# A nanobody against elongation factor Ts

Let's begin with a histidine. It sits on a strand of our target, bacterial elongation factor Ts, with charged residues on one side and hydrophobic ones on the other. Every structure and binding outcome we discuss is computed, not measured.

Here is the target: MDKAAKKADRSTNSGVVEAYSHEGRIGVLVEVLCETDFVARNEEFKQLAHDLALQVAAMSPKYVSPDSVPAEVVEEQRNRASEQARSEGKPEAVIEKIANGKLEKYYSEVCLLNQAFIKDQDKTVGELVNEKVAKIGERIQVARFVRFELGESSDKSI

And here is our starting nanobody: QVQLQESGGGLVQAGDSLRLSCAASGRTSSIYIMGWFRQAPGKEREFVAGIIYIGGTTHYADFVKGRFTISRDNVKNTVYLQMNSLKPEDTAVYYCAAARRVTQYWSPNDLAYWGQGTQVTVSS

Predicted complex (target, then binder):
């Protein structure tokens, strides 16, 4: 099918790399993509990028979305949840449902798009992005981010 | 260390307003959240309102229903709780609390630093 190839050929990744520093103690870069430079300069798009940087600074996500989580990490989390449910005496018939629920909780903690938005707990960050896509009319993606916190490097070996 | 000092409590009548203050001192640059909790006699300490310094975002318990407003004065390192339309049910000791780690759940166990508390009494 040539649609994907034509879309890829047409696609020019525009966007911003938003930088945020909290008092010199936390530093964040987040790359937010859109389709055109017109949208990249739009104030609502820039505000979204800023809100995403604040979210990363405040809530320390590890991944953009569940799709970004390595398969080995997902398997480890699922196995851990299943073993815990068995040790608690849960029937085998419900263990998969319990493990899936705990995996969803894990995603809600470590995946940026699954986190509750710090400015409005009733929606996820992913829902916020989807609202902006609907309003702006372009595809918007969070490509990547990095977060540094003063003193974090000394905790690495622990 | 971080020290928190509440002030502004007192006795008021139902329908009145009251403003609580919490002054932070010490190593305050490492504090990322501050909030208010309350405890009535015989009850557990419960979340009232909180502010996340990163972005200045505020959170409220459901029972607040827009009656209370939390705010921060960055210059004075002070957080305020404006309490309007007070009810006898709001009678409690109000505690200021702070932490280095951000939380959206506002459990007492997530807060590392606590003030001594200030009594708010609302008579009918």
């Amino acid at each position: 099918m040539d649609k994907a190839a034509k879309k890829a050929d047409r696609s020019t990744n525009s966007g911003v790399v938003e930088a945020y520093s909290h008092e010199g103690r936390i530093g964040v870069l987040v790359e937010v993509l859109c389709e055109t430079d017109f949208v990249a300069r739009n104030e609502e798009f820039k505000q979204l990028a800023h809100d995403l940087a604040l979210q990363v600074a405040a809530m320390s996500p590890k991944y953009v979305s569940p799709d970004s989580v390595p398969a080995e990490v997902v398997e480890e989390q699922r196995n851990r949840a299943s073993e815990q449910a068995r040790s608690e005496g849960k029937p085998e018939a419900v263990i998969e449902k319990i493990a899936n629920g705990k995996l969803e909780k894990y995603y809600s903690e470590v995946c940026l798009l699954n986190q509750a938005f710090i400015k409005d707990q009733d929606k996820t960050v992913g829902e916020l992005v989807n609202e902006k896509v609907a309003k702006i009319g372009e595809r918007i993606q969070v490509a990547r981010f990095v977060r540094f916190e003063l003193g974090e490097s000394s905790d690495k070996s622990i | 260390q971080v020290q928190l000092q509440e002030s502004g409590g007192g006795l008021v009548q139902a329908g009145d307003s009251l403003r609580l203050s919490c002054a932070a001192s010490g190593r305050t640059s490492s504090i990322y959240i501050m909030g208010w909790f309350r405890q009535a006699p015989g009850k557990e300490r419960e979340f009232v309102a909180g502010i996340i310094y990163i972005g200045g975002t505020t959170h409220y318990a459901d029972f607040v229903k827009g009656r209370f407003t939390i705010s921060r004065d960055n210059v004075k390192n002070t957080v305020y709780l404006q309490m309007n339309s007070l009810k006898p049910e709001d009678t409690a000791v109000y505690y200021c609390a702070a932490a280095r780690r951000v939380t959206q759940y506002w459990s007492p166990n997530d807060l590392a630093y606590w003030g001594q508390g200030t009594q708010v009494t609302v008579s009918s």

Numbering is sequential along each chain, not by an antibody scheme. That histidine is target H22, and the binder's CDR1 and CDR2 both reach it, while CDR3 lies against target A58, M59 and A116. Each trial mutates the current lead, the best design so far.

## Trial 1: I54K/H59N/Q104W

In CDR2, I54 packs against target Y20, H22, A57 and A58, and H59 hydrogen-bonds to target I118 and Q121. In CDR3, Q104 contacts target M59, A116 and Q121. With these mutations, predicted binding suffers badly, and we keep the starting design. No reliable pose emerges. Burying lysine's charge is a plausible cost, but any of the three could be responsible.

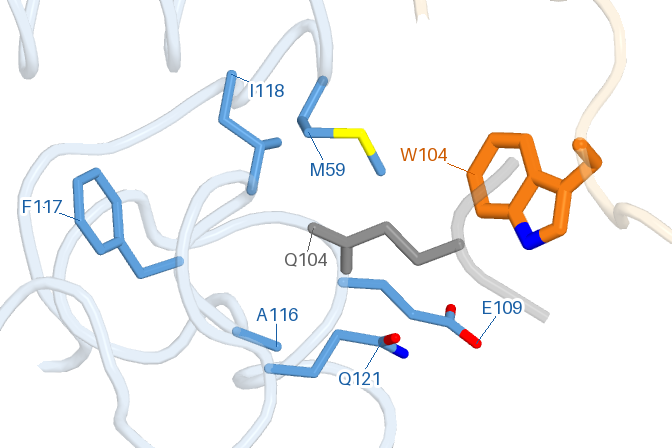
Q104W, laid onto the earlier pose near target M59, A116 and Q121, with the old side chain gray, the new orange and target residues blue. In every panel, a dashed line is a polar contact in that particular model; the text counts only contacts that most of the models share.

## Trial 2: Y32W/Y53V

Y32, in CDR1, rests on target H22, I26 and E149 and hydrogen-bonds to R25 and E149. Y53, in CDR2, grazes target H22. Modeled together, the mutations appear to impair binding, so we leave them behind. Valine still grazes H22, while tryptophan keeps the I26 and E149 packing without H22 or the hydrogen bonds. Losing tyrosine's hydroxyl may matter.

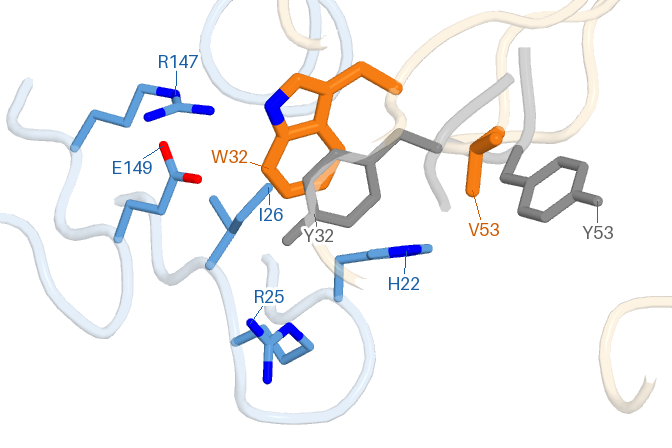
Y32W/Y53V near target H22, R25, I26 and E149.

## Trial 3: G55I/T57A

Both sit in CDR2, where G55 brushes target Y20 and L54, and T57 leans on target I118 and K119. We drop this variant, which is predicted to bind far worse. Its placement is uncertain. Isoleucine may crowd a turn that needs glycine, and alanine offers less packing surface.

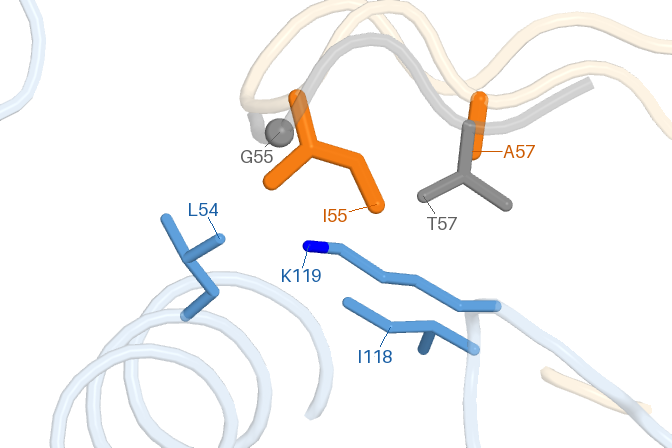
G55I/T57A beside target L54, I118 and K119.

## Trial 4: Y32D/G55S

We return to Y32, between target H22 and E149, and G55, near target Y20. The variant looks like a much worse binder than the current lead in the prediction, and is discarded. Without a dependable pose, we can only suspect that aspartate repels E149 or that serine strains the loop.

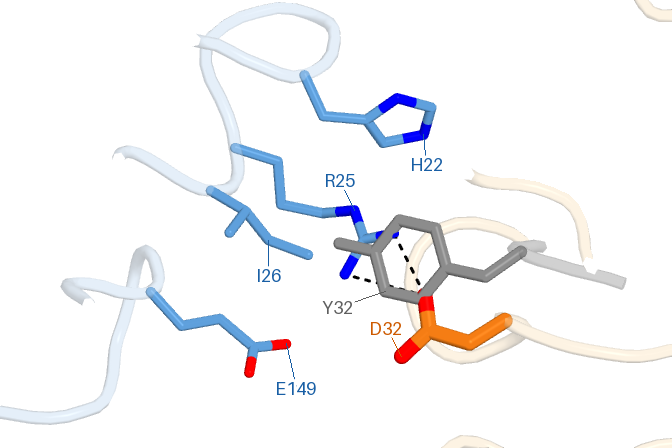
Y32D with target H22, R25, I26 and E149.

## Trial 5: S30H/I54L/V102L

S30, in CDR1, skims target R25. I54 occupies the patch around target H22, and CDR3's V102 touches target A58 and M59. Taken together, the mutations appear binding-neutral in the model, so the current lead stands. The histidine remains peripheral, leucine 54 trades target Y20 for I26, and leucine 102 holds only M59. Binder R100 gains a salt bridge to target E149 as hydrogen bonds disappear elsewhere, so the changes may cancel.

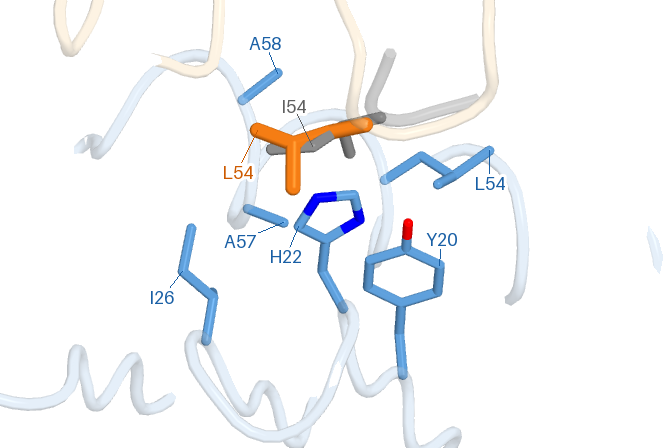
I54L among target Y20, H22, I26, A57 and A58.

## Trial 6: Y32E/G55I

Again we replace Y32, which hydrogen-bonds to target R25 and E149, and G55, which lightly touches target L54. Computed binding suffers severely, and neither mutation stays. No trustworthy pose appears. An acid near E149 could be unfavorable, but both trials testing that also remove G55, so we cannot separate the causes.

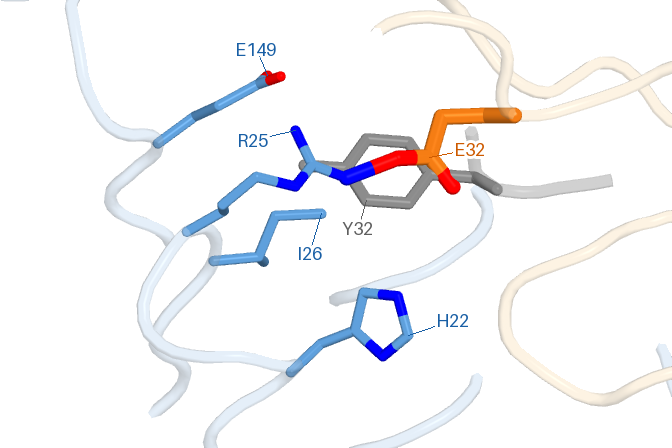
Y32E near target H22, R25, I26 and E149.

## Trial 7: Y32K/I54T/Q104M

Y32 and I54 flank target H22, while Q104 hydrogen-bonds to the backbone of target A116. This combination is modeled to impair binding, and we set it aside. Lysine forms a salt bridge with target E149 but approaches the positive R147. Threonine brings a polar group onto the hydrophobic patch, and methionine packs without glutamine's hydrogen bonds. The salt bridge apparently cannot cover the combined costs.

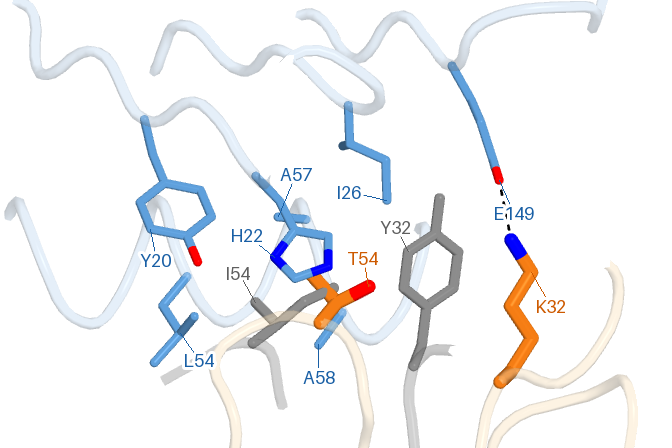
I54T/Y32K with target H22, I26, A57, A58 and E149.

## Trial 8: Y53D/T57I/V102W

Y53 hardly reaches target H22, T57 meets target I118 and K119, and V102 sits on target A58 and M59. This one is a keeper, predicted to bind better, and all three mutations enter the current lead. Aspartate hydrogen-bonds to H22, despite the nearby negative charge of target E23. Isoleucine keeps threonine's partners, and tryptophan spans target M59, I118 and Q121. Greater hydrophobic coverage and the new hydrogen bond may both contribute.

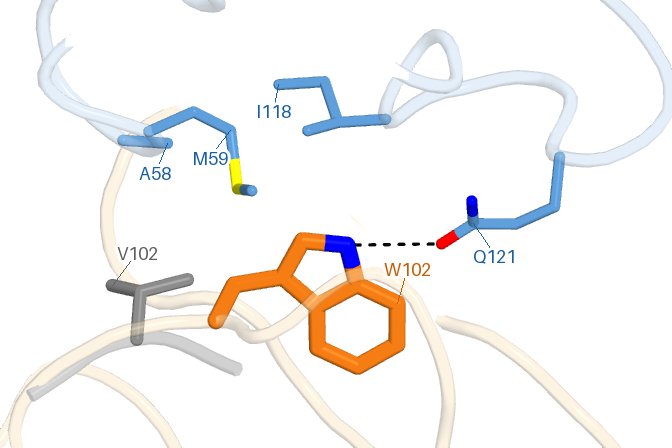
V102W with target A58, M59, I118 and Q121.

## Trial 9: Y32R/I52M

Y32 still packs on target H22, I26 and E149, and CDR2's I52 brushes target A58 and I118. The variant looks like a better binder than the current lead in the prediction, so we adopt both mutations. The pose shifts. Arginine forms a salt bridge with target E23, though close to the positive R25, and methionine just reaches target M59. Binder W102 now covers target H22 and I26, suggesting that it takes over the tyrosine's packing role.

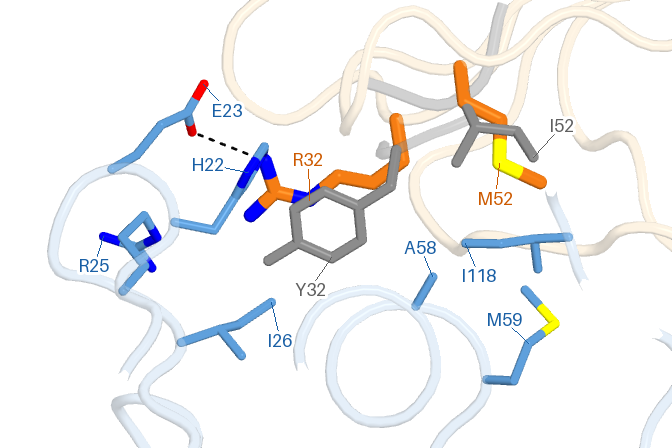
Y32R/I52M with target H22, E23, R25, I26 and M59.

## Trial 10: M52A/I54L

M52 only grazes target M59, while I54 now contacts target Y20, H22, L54 and A58. Together, these mutations appear to strongly disfavor modeled binding, and we reject them. Alanine makes no lasting contact, and leucine loses H22 and A58. I54L was part of a neutral variant earlier, so perhaps the shifted pose is more selective, or methionine supports the loop.

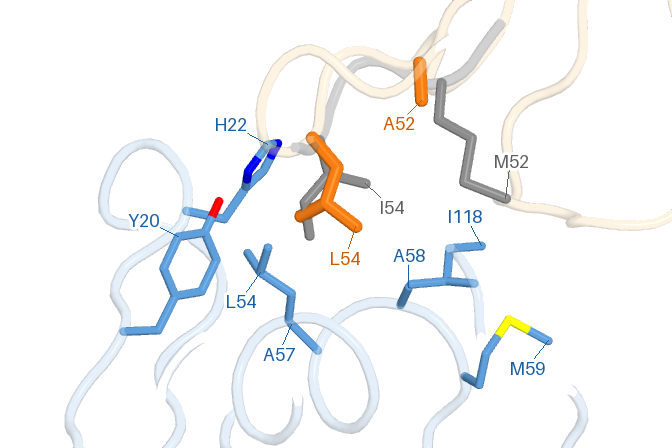
I54L/M52A near target Y20, H22, L54, A58 and M59.

## Trial 11: Q104V/L111M

Q104 packs on target M59, A116 and I118 and hydrogen-bonds to A116 and Q121. L111, also in CDR3, has no consistent target contact. Here predicted binding improves, and both mutations go forward. Valine rests on I118 and Q121, while methionine stays off the interface. A compact hydrophobic group may suit this spot, but the contacts alone do not explain the gain.

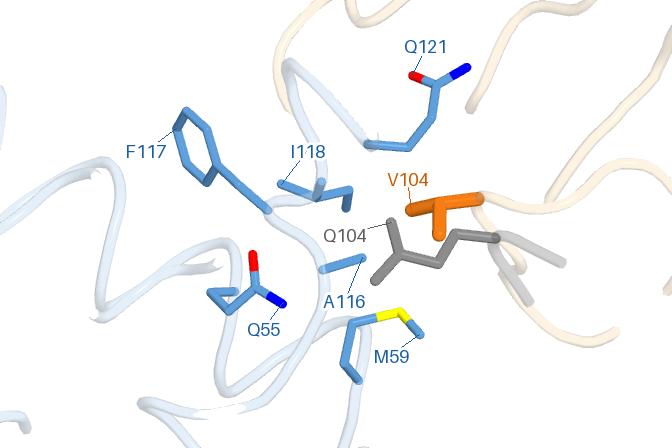
Q104V beside target M59, A116, I118 and Q121.

## Trial 12: I57L/Y105H

I57 lies against target I118 and K119, and CDR3's Y105 skims target A116. When modeled, the pair appears to impair binding, so the current lead is unchanged. Leucine keeps the same partners, and histidine brushes target Q121. Such similar contacts leave the loss unexplained.

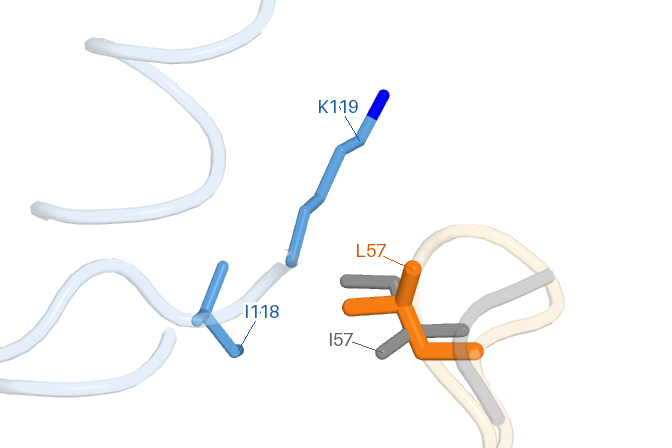
I57L against target I118 and K119.

## Trial 13: R32N/I57D/W102S

R32 pairs with target E23, I57 packs on target I118 and K119, and W102 covers target H22, I26 and A58. We drop this variant, which is expected to bind far worse. The pose moves, with asparagine hydrogen-bonding to target R25, serine to the backbone of A58, and aspartate lying against I118 and K119. These small polar groups probably cannot replace the lost hydrophobic surface and R32's salt bridge.

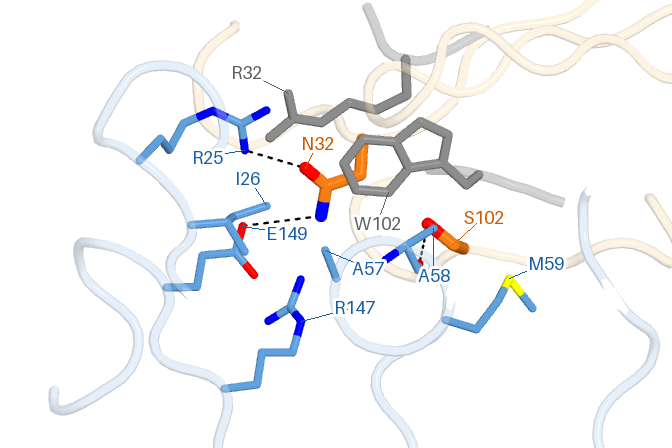
W102S/R32N with target R25, I26, A58 and E149.

## Trial 14: R32G/D53M

R32 makes its salt bridge to target E23, and D53 hydrogen-bonds to target H22. The variant looks like a much worse binder than the current lead in the model, and we discard it. Glycine loses touch with the target, methionine merely grazes H22, and binder W102 leaves H22 as the pose shifts. The two polar interactions may help hold the loops in register.

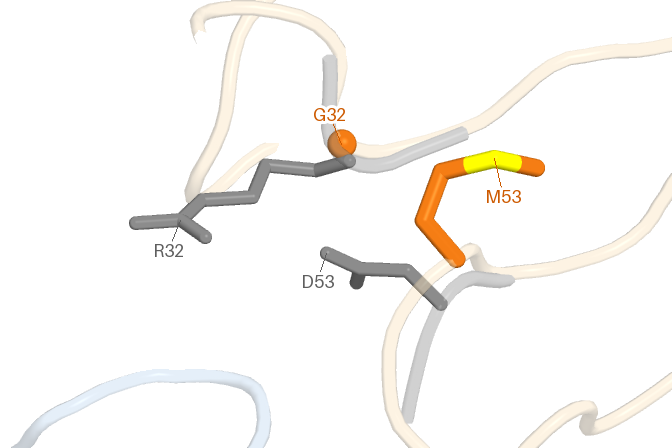
R32G/D53M, with the old binder laid onto the new pose and no target residue close enough to draw.

## Trial 15: S30G/R32N

S30 has no stable target contact, and R32 sits by target E23 and R25. Taken together, these mutations appear to disfavor computed binding, and neither is kept. Glycine makes no contact, and asparagine hydrogen-bonds to R25. Losing the E23 salt bridge is the likeliest explanation, although glycine could also loosen CDR1.

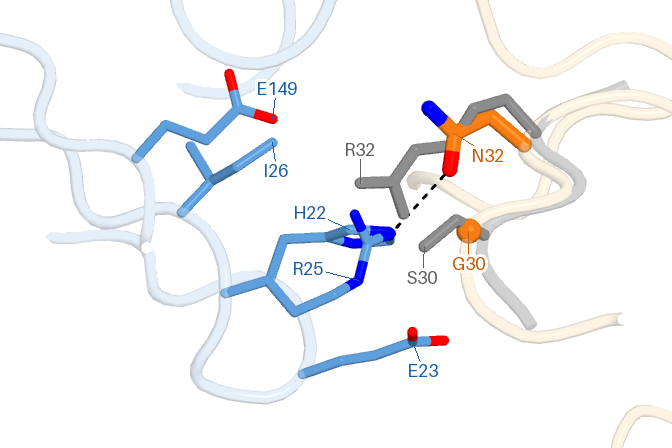
R32N/S30G near target H22, E23 and R25.

## What this target wants

Our best design comes from trial 11 and carries Y32R/I52M/Y53D/T57I/V102W/Q104V/L111M. It is predicted to bind far better than the start, with a confidently modeled interface.

Here is its sequence: QVQLQESGGGLVQAGDSLRLSCAASGRTSSIRIMGWFRQAPGKEREFVAGIMDIGGITHYADFVKGRFTISRDNVKNTVYLQMNSLKPEDTAVYYCAAARRWTVYWSPNDMAYWGQGTQVTVSS

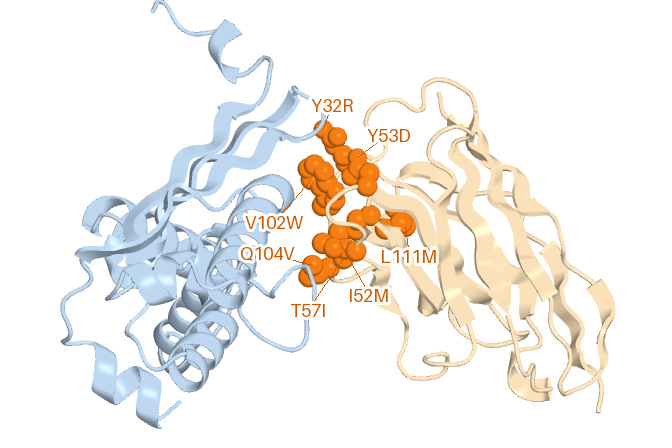
The final complex, with the target pale blue, the binder pale orange and side chains that differ from the start as orange spheres.

Around target H22, the predictions favor hydrophobic cover with polar anchors beside it. Binder W102 lays a large aromatic ring over H22, I26 and A58, and binder I54 fits against target Y20, H22 and L54. The anchors are arginine at binder position 32, reaching target E23, and aspartate at 53, hydrogen-bonding to H22. Around target I118, they favor the branched hydrophobic side chains of binder I57 and V104, with binder H59 hydrogen-bonding to the target backbone.

The predictions argue against shortening R32, putting polar residues at binder positions 54, 57 or 102, replacing G55, or assuming that leucine can stand in for isoleucine. Because every trial combines mutations, these preferences remain inferences about the individual positions.